# Side-chain replacements in a nanobody designed against a MarR family regulator

The target is a DNA-binding MarR family transcriptional regulator from Bacillota.

Target sequence: MNSSQAILLSHIYQSIEEHIEINRKYLEKTMALSGPSVTNLLNGLEKSGFITRSSNPDDGRNLRIDLTAKAKQFLSERSDAFSKSEELITQGMSDAEKAMFASLLTRAFENVEKQPPK

Starting nanobody, numbered sequentially along the chain: QVQLQESGGGLVQPGGSLRLSCSASGSLFSAFTYGWYRQALGKQRELVANILPNGVTQYIDSVKGRFTISRDNAKNMVYLQMNSLKPEDTAVYFCNAALLYQGIILEKYRYWGQGTQVTVSS

In silico complex, binder last:
Amino acid sequence: MNSSQAILLSHIYQSIEEHIEINRKYLEKTMALSGPSVTNLLNGLEKSGFITRSSNPDDGRNLRIDLTAKAKQFLSERSDAFSKSEELITQGMSDAEKAMFASLLTRAFENVEKQPPK
Amino acid sequence: QVQLQESGGGLVQPGGSLRLSCSASGSLFSAFTYGWYRQALGKQRELVANILPNGVTQYIDSVKGRFTISRDNAKNMVYLQMNSLKPEDTAVYFCNAALLYQGIILEKYRYWGQGTQVTVSS
Repeated sequence: MNSSQAILLSHIYQSIEEHIEINRKYLEKTMALSGPSVTNLLNGLEKSGFITRSSNPDDGRNLRIDLTAKAKQFLSERSDAFSKSEELITQGMSDAEKAMFASLLTRAFENVEKQPPK
Repeated sequence: QVQLQESGGGLVQPGGSLRLSCSASGSLFSAFTYGWYRQALGKQRELVANILPNGVTQYIDSVKGRFTISRDNAKNMVYLQMNSLKPEDTAVYFCNAALLYQGIILEKYRYWGQGTQVTVSS
């Protein structure tokens, strides 16, 4: 599981939890990825057993994706690990300071993970 | 702390329009995902629309083409323009702020307004 796959899986999870049809254009825009790049990530997630897809979709604009139990556990563990680390690091910070810290960490991780392979 | 205050609810006839406003106080307004949720009597609260920090929006199918979410980072305001209202849109509408980290909503940084009533009736 690479970082881009984990981020894509998280967006799929959020869409399912909010009862929003998974839209290919939404995934492309929110992750700043091309259509082929999104397709490659979805293929990898399916091959690794994190998602299942409809075998006969009628509308290519919306994706028919289900999360496996493996995916749900992975996402839960990722969220729990972040929460534990944040609590330890932010002891003594105000709620506003904690929100700023989480936002800055998100930006820092995005900068590192967006580096293309050389 | 983020504090959210909704306004713009009311009674409107079917086919009518309303514009809901959400005033957000606190730092880091531009870093949050904002959303509108609604809860009809006897129903669970449901998402209506989201707008991410980068401006990407999501809508549930029942409101696509009729509702538009927007944000004004300079004024710390979030809006929901609701057109072609139907009786089925009757609900309490809540503004929501959530901090999104790599696709994960950080629940401890999720904040709710008190809600504003929208009633669509002839």

All structures and outcomes below are predictions from computer models, and none has been checked by experiment.

1. The predicted effect of I104N is unfavorable for binding. In the parent sequence, the best design so far, Ile104 of the nanobody's CDR3 loop rests against the target's Arg78. The variant cannot be placed on the target with confidence. Asparagine is short and polar, so it may be a poor partner for the hydrocarbon part of the arginine side chain.

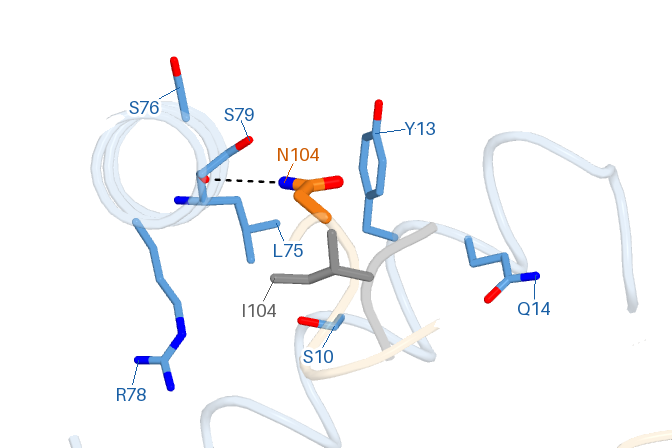
I104N near target Ser10, Tyr13 and Arg78, with the old side chain in gray, the new one in orange and target residues in blue. Each close-up shows one of several predicted models, with close polar atoms joined by dashes; the text follows the consensus of the predictions, so the two can differ.

2. The Q102A variant's modelled grip on the target is looser than before. Gln102, in CDR3, lies against the target's Ile7 and hydrogen-bonds to its Arg78 through both backbone and side chain. No reliable arrangement emerges for the variant, but alanine has neither the amide nor the reach of glutamine, which plausibly accounts for the loss.

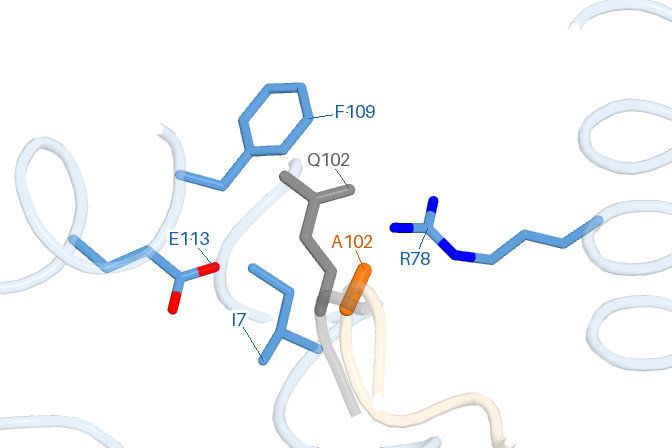
Q102A with target Ile7, Arg78, Phe109 and Glu113.

3. L52F is predicted to have essentially no effect on binding. Leu52, in CDR2, only grazes the target's Tyr26 and Thr30, so there may be little to lose here. The variant's position on the target is uncertain, leaving it open what the phenyl ring touches. The parent sequence keeps its leucine.

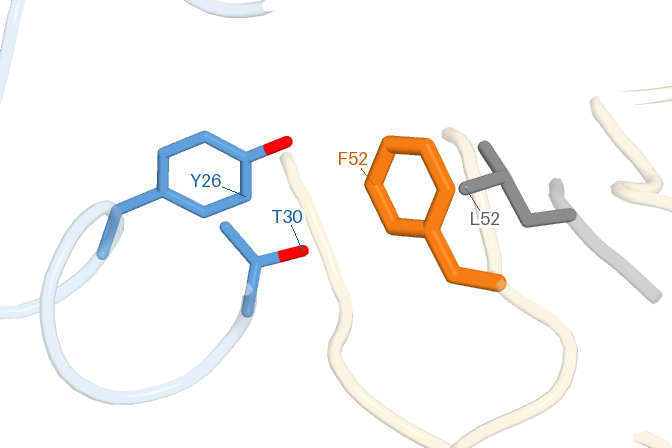
L52F beside target Tyr26 and Thr30.

4. When it comes to Y109F, computed binding gets worse. Tyr109, in CDR3, hydrogen-bonds to the target's Glu86 and lies against that residue, Lys98 and Ala99. Phenylalanine keeps the ring and removes only the hydroxyl. The variant's binding geometry is unresolved, but so small a change suggests that the bond to Glu86 matters.

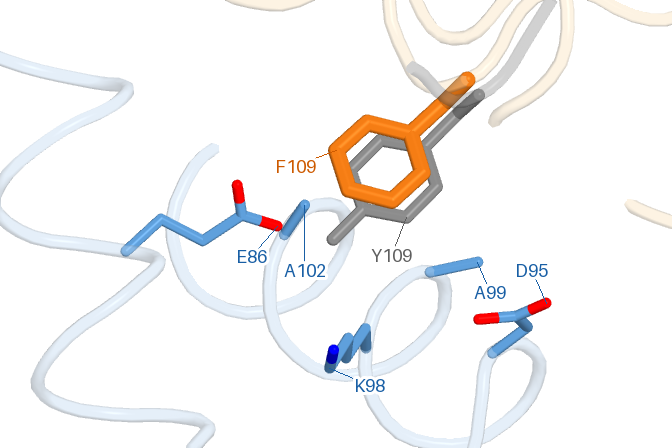
Y109F laid onto the parent's pose, with target Glu86, Lys98, Ala99 and Ala102.

5. If L52F, L99I and L106F are tested together, they are expected to come out behind the parent sequence. Beyond the light contact at position 52, this alters two CDR3 leucines: Leu99, against the target's Ala99 and Ala102, and Leu106, against its Phe82. The complex is not modelled with confidence. Since L52F alone is about neutral, suspicion falls on the reshaped CDR3 side chains, though neither can be singled out.

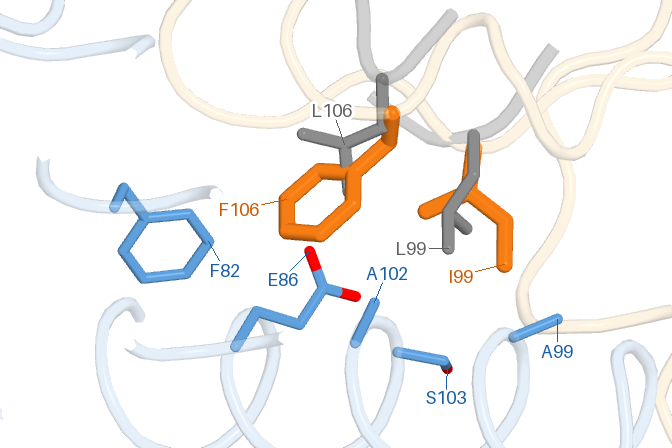
L99I and L106F with target Phe82, Ala99 and Ala102.

6. For L106P, the computed effect on binding is unfavorable. The nanobody's Leu106 offers a greasy surface to the ring of the target's Phe82. Proline reaches less far, restricts the backbone and removes a backbone hydrogen-bond donor. Either lost packing or a distorted CDR3 could be responsible, and the model gives no dependable structure to distinguish them.

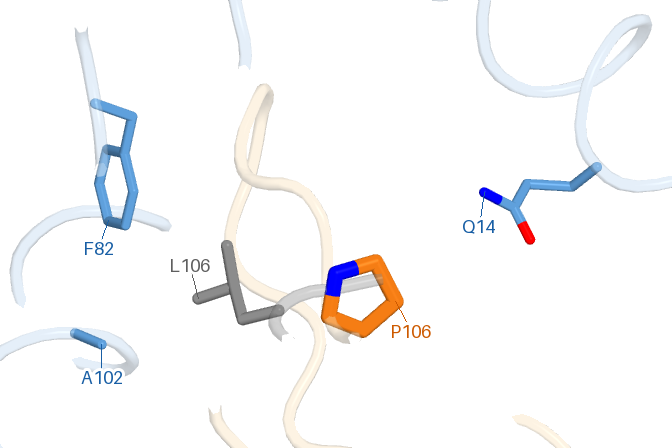
L106P superimposed on the parent's pose, with target Gln14, Phe82 and Ala102.

7. The Y101L variant's predicted grip is tighter than before. In CDR3, Tyr101 sits against the target's Phe82, Thr106 and Phe109. Leucine keeps both phenylalanines and exchanges Thr106 for Leu105, so a smaller, wholly nonpolar side chain seems to suit this oily patch. Elsewhere, the nanobody's Ala31 meets target Ser103 and its Ile104 meets target Phe82, while its Gln102 loses the side-chain bond to target Arg78. This variant becomes the parent sequence.

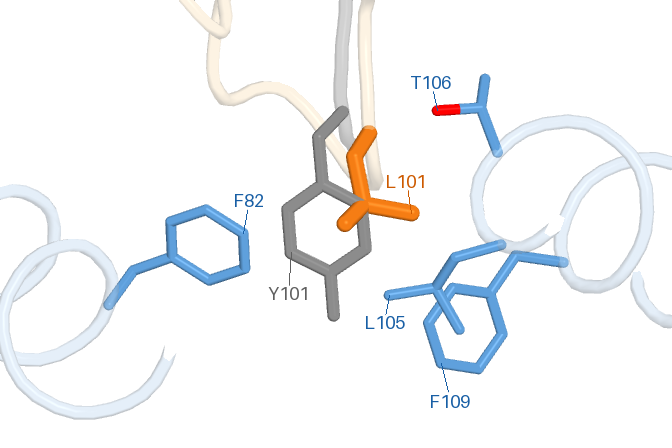
Y101L among target Phe82, Leu105, Thr106 and Phe109.

8. L28Y leaves predicted binding about the same. Leu28, in CDR1, touches Met100, Ser103 and Leu104 on a target helix, and tyrosine retains only the first two. The nanobody's Tyr109 also loses a hydrogen bond to the backbone of target Lys98. The position appears to tolerate a ring without profiting from it, and the replacement is not kept.

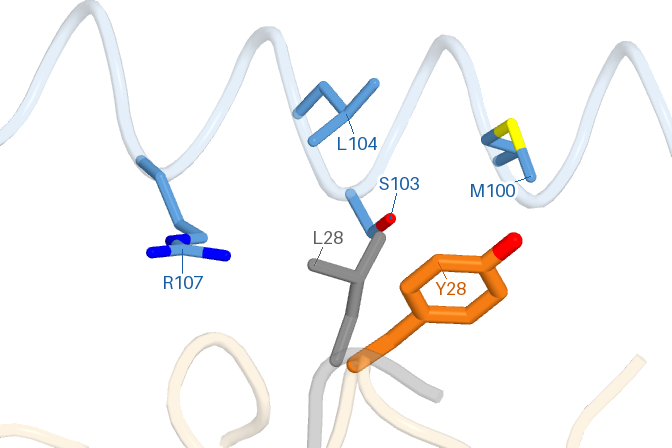
L28Y with target Met100, Ser103, Leu104 and Arg107.

9. With I104K, I105F and L106R combined, modelled binding gets much worse. In the parent sequence, these CDR3 neighbors make a nonpolar stretch: Ile104 touches the target's Arg78 and Phe82, Ile105 its Gln14, and Leu106 its Phe82. The variant finds no convincing placement. Adding two positive charges and a bulky ring may disrupt this packing, but the blame cannot be assigned to any one replacement.

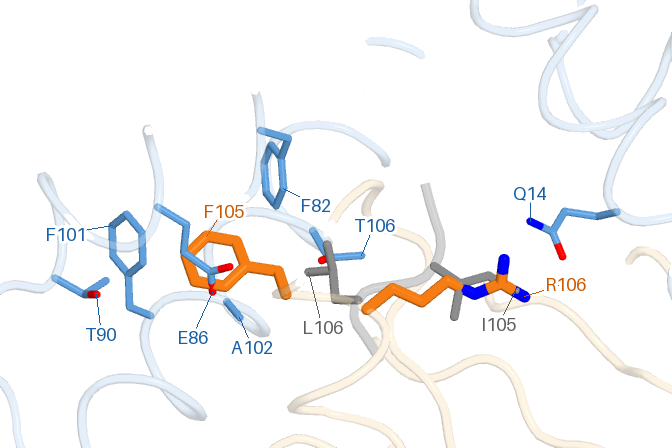
I105F and L106R laid onto the parent's pose, with target Gln14, Phe82 and Glu86.

10. If Q58R is tested, the model expects it to come out ahead of the parent sequence. Gln58, in CDR2, contacts the target's Ile20 and Tyr26 and hydrogen-bonds to the latter. Arginine keeps the packing but bonds instead to target Ser15 and the backbone of Glu21, in a target loop. Its length and multiple donors probably let it reach both. Meanwhile, the nanobody's Leu101 leaves target Leu105, and its Tyr109 loses the bond to the target's Lys98 backbone. Q58R is carried forward.

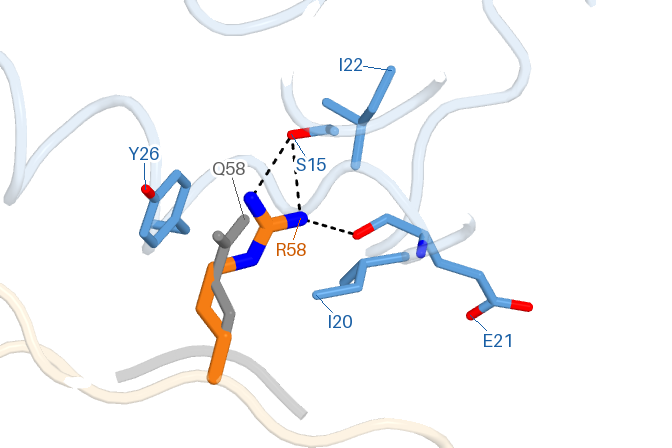
Q58R with target Ser15, Ile20, Glu21 and Tyr26.

11. The predicted effect of Y109K on binding is strongly unfavorable. The nanobody's Tyr109 now covers the target's Glu86, Lys98, Ala99 and Ala102, and still hydrogen-bonds to Glu86. Lysine could in principle pair with that glutamate, but it lacks a flat ring and would bring its charge near target Lys98. No trustworthy structure results. Taken with Y109F, this suggests that the site needs both ring and hydroxyl.

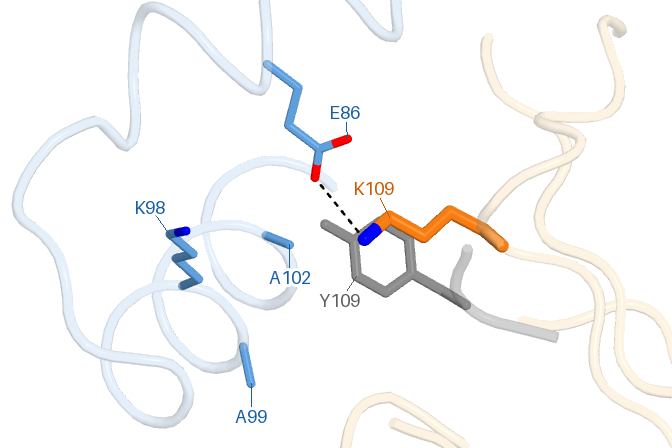
Y109K with target Glu86, Lys98, Ala99 and Ala102.

12. The L52Y variant's computed grip is tighter than before. Both the old leucine and the new tyrosine lie against the target's Tyr26. The nanobody gains a hydrogen bond from Asn50 to target Glu18 and a contact from Leu100 to target Gln14, while its Tyr37 stops packing against target Glu18 and its Gln102 loses the backbone bond to target Arg78. The local contacts do not explain the gain. Phenylalanine was neutral here, but in an earlier parent sequence, so the hydroxyl's role is uncertain. L52Y is kept.

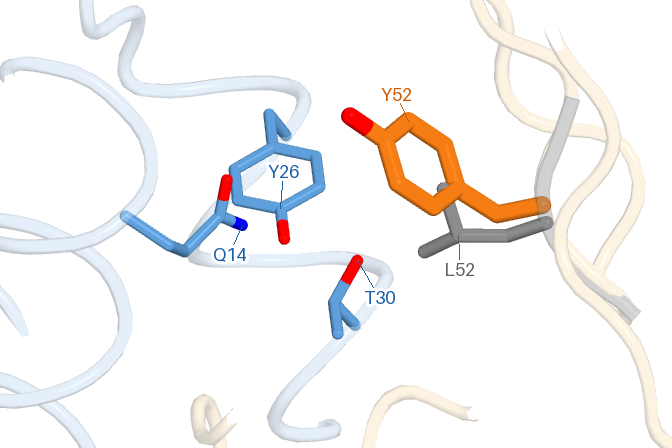
L52Y near target Gln14, Tyr26 and Thr30.

13. K108I is predicted to weaken binding severely. Lys108, in CDR3, lies against the target's Glu86 and forms a salt bridge with it. Isoleucine cannot pair with a charge and would present only hydrocarbon to the carboxylate. The variant has no well-defined place on the target, and the missing salt bridge is the likeliest cause.

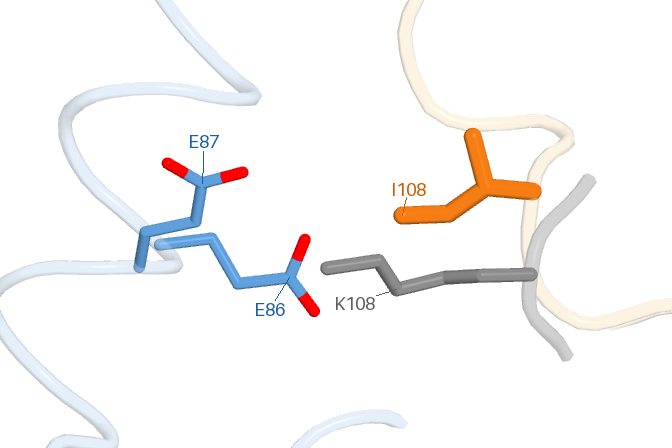
K108I superimposed on the parent's pose, with target Glu86 and Glu87.

14. When F32Y, Y59D and I104R are made together, predicted binding gets better. In CDR1, Phe32 only brushes the target's Ser103, whereas tyrosine settles against it. Position 59, in CDR2, stays at the fringe of target Ile20 with either side chain. Ile104 touches target Arg78, but arginine lies against Ser10 and Tyr13 on another stretch of target helix. The nanobody's Ile105 gains a backbone hydrogen bond to target Gln14, which loses its bond to the nanobody's Arg58 and its contact with Leu100. This variant alone cannot apportion the credit, and all three replacements enter the parent sequence.

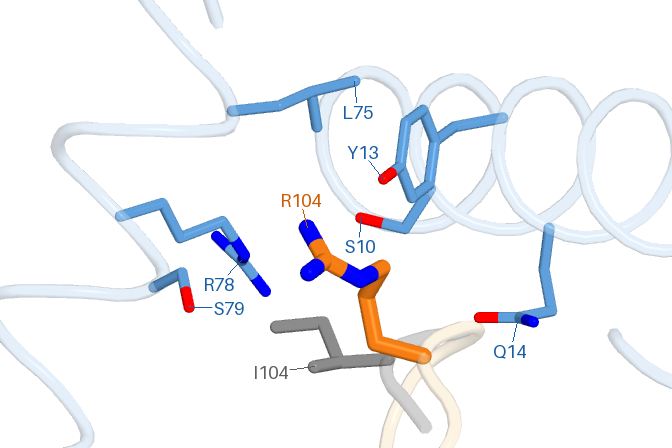
I104R with target Ser10, Tyr13, Gln14 and Arg78.

15. If G103N is tested, it is expected to come out far behind the parent sequence. Gly103, in CDR3, is in faint contact with the target's Ile7, Ser10, His11 and Gln14. The model cannot settle on a complex for the variant. There may be no room for a side chain so close to that helix, or the loop may rely on glycine's backbone freedom.

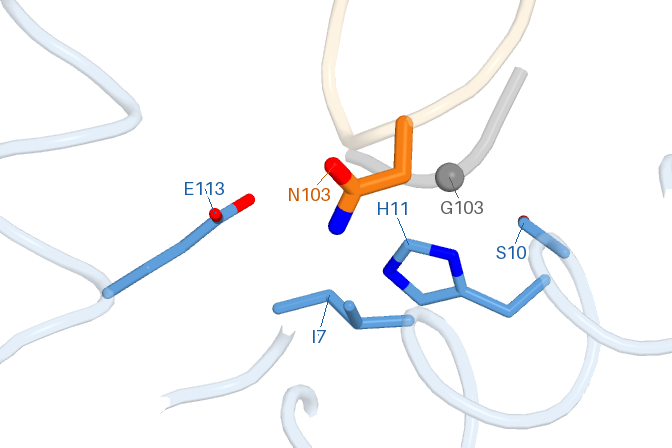
G103N with target Ile7, Ser10, His11 and Glu113.

16. For L100P, the modelled effect on binding is highly unfavorable. Leu100, in CDR3, only skims the target's His11, Tyr26, Thr106 and Glu110, and those slight contacts do not explain so large a drop. The variant's geometry is uncertain, but proline may bend the loop and displace the nanobody's Leu99 and Leu101 on either side.

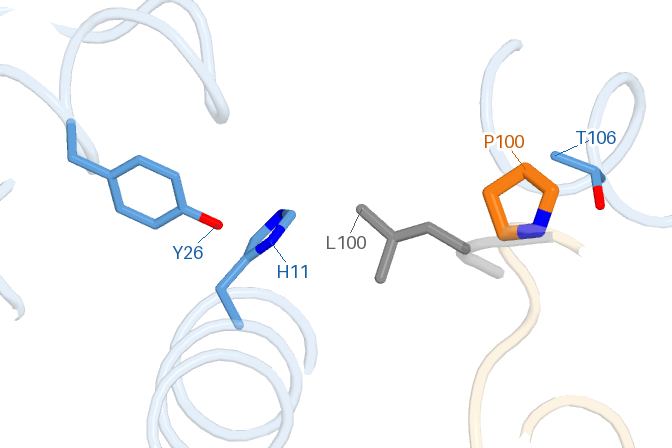
L100P with target His11, Tyr26 and Thr106.

17. The R104I variant's predicted grip is looser than before. Restoring isoleucine gives up the target's Ser10 and Tyr13 and returns the side chain to its Arg78. The nanobody's Leu101 regains target Leu105, but its Ile105 loses the backbone bond to target Gln14 and its Gln1 leaves target Ala96. Because Tyr32 and Asp59 remain in the nanobody, this isolates a contribution from arginine, perhaps through its long reach to target Tyr13. Arg104 stays.

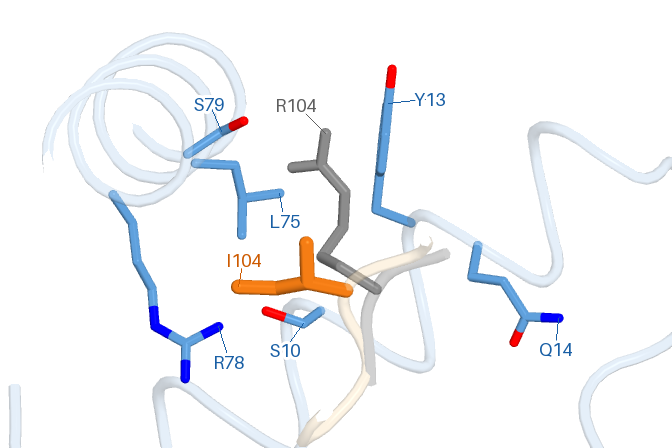
R104I with target Ser10, Tyr13, Gln14 and Arg78.

The best design overall is variant 14, carrying F32Y, L52Y, Q58R, Y59D, Y101L and I104R. It is predicted to bind far better than the starting nanobody, and its interface is modelled with confidence.

Final sequence: QVQLQESGGGLVQPGGSLRLSCSASGSLFSAYTYGWYRQALGKQRELVANIYPNGVTRDIDSVKGRFTISRDNAKNMVYLQMNSLKPEDTAVYFCNAALLLQGRILEKYRYWGQGTQVTVSS

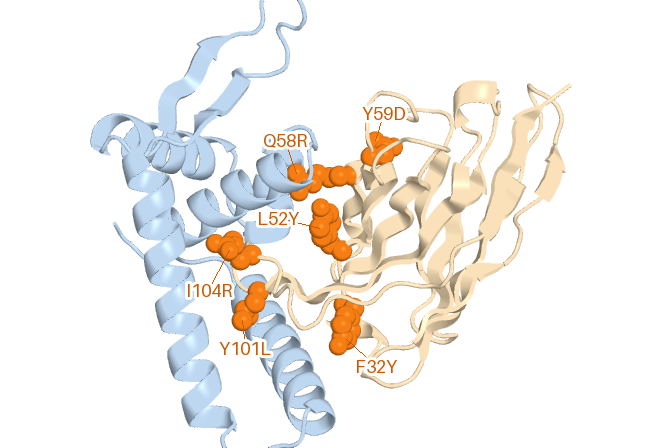
The whole final complex, with the target in pale blue, the nanobody in pale orange and side chains that differ from the start as orange spheres.

The predictions favor a binder whose CDR3 meets both the oily and the charged parts of this target's helices. The target's Phe82 and Phe109 suit leucine at binder position 101, with Leu106 also covering Phe82. Target Glu86 calls for a salt bridge from Lys108 and a hydrogen bond from Tyr109. Glutamine at binder position 102 serves target Ile7 and Arg78, while arginine at 104 reaches target Ser10 and Tyr13. In CDR2, the models prefer tyrosine at 52 against target Tyr26, and arginine at 58 to bond with target Ser15 and the Glu21 backbone. The separate value of the binder's Tyr32 and Asp59 is unknown.

The same predictions argue against removing either partner of target Glu86, shortening the binder's Gln102, putting asparagine at 103 or 104, introducing proline at 100 or 106, or replacing 104 to 106 together with charged and bulky residues. Even lightly touching positions, such as the binder's Gly103 and Leu100, can be costly to change.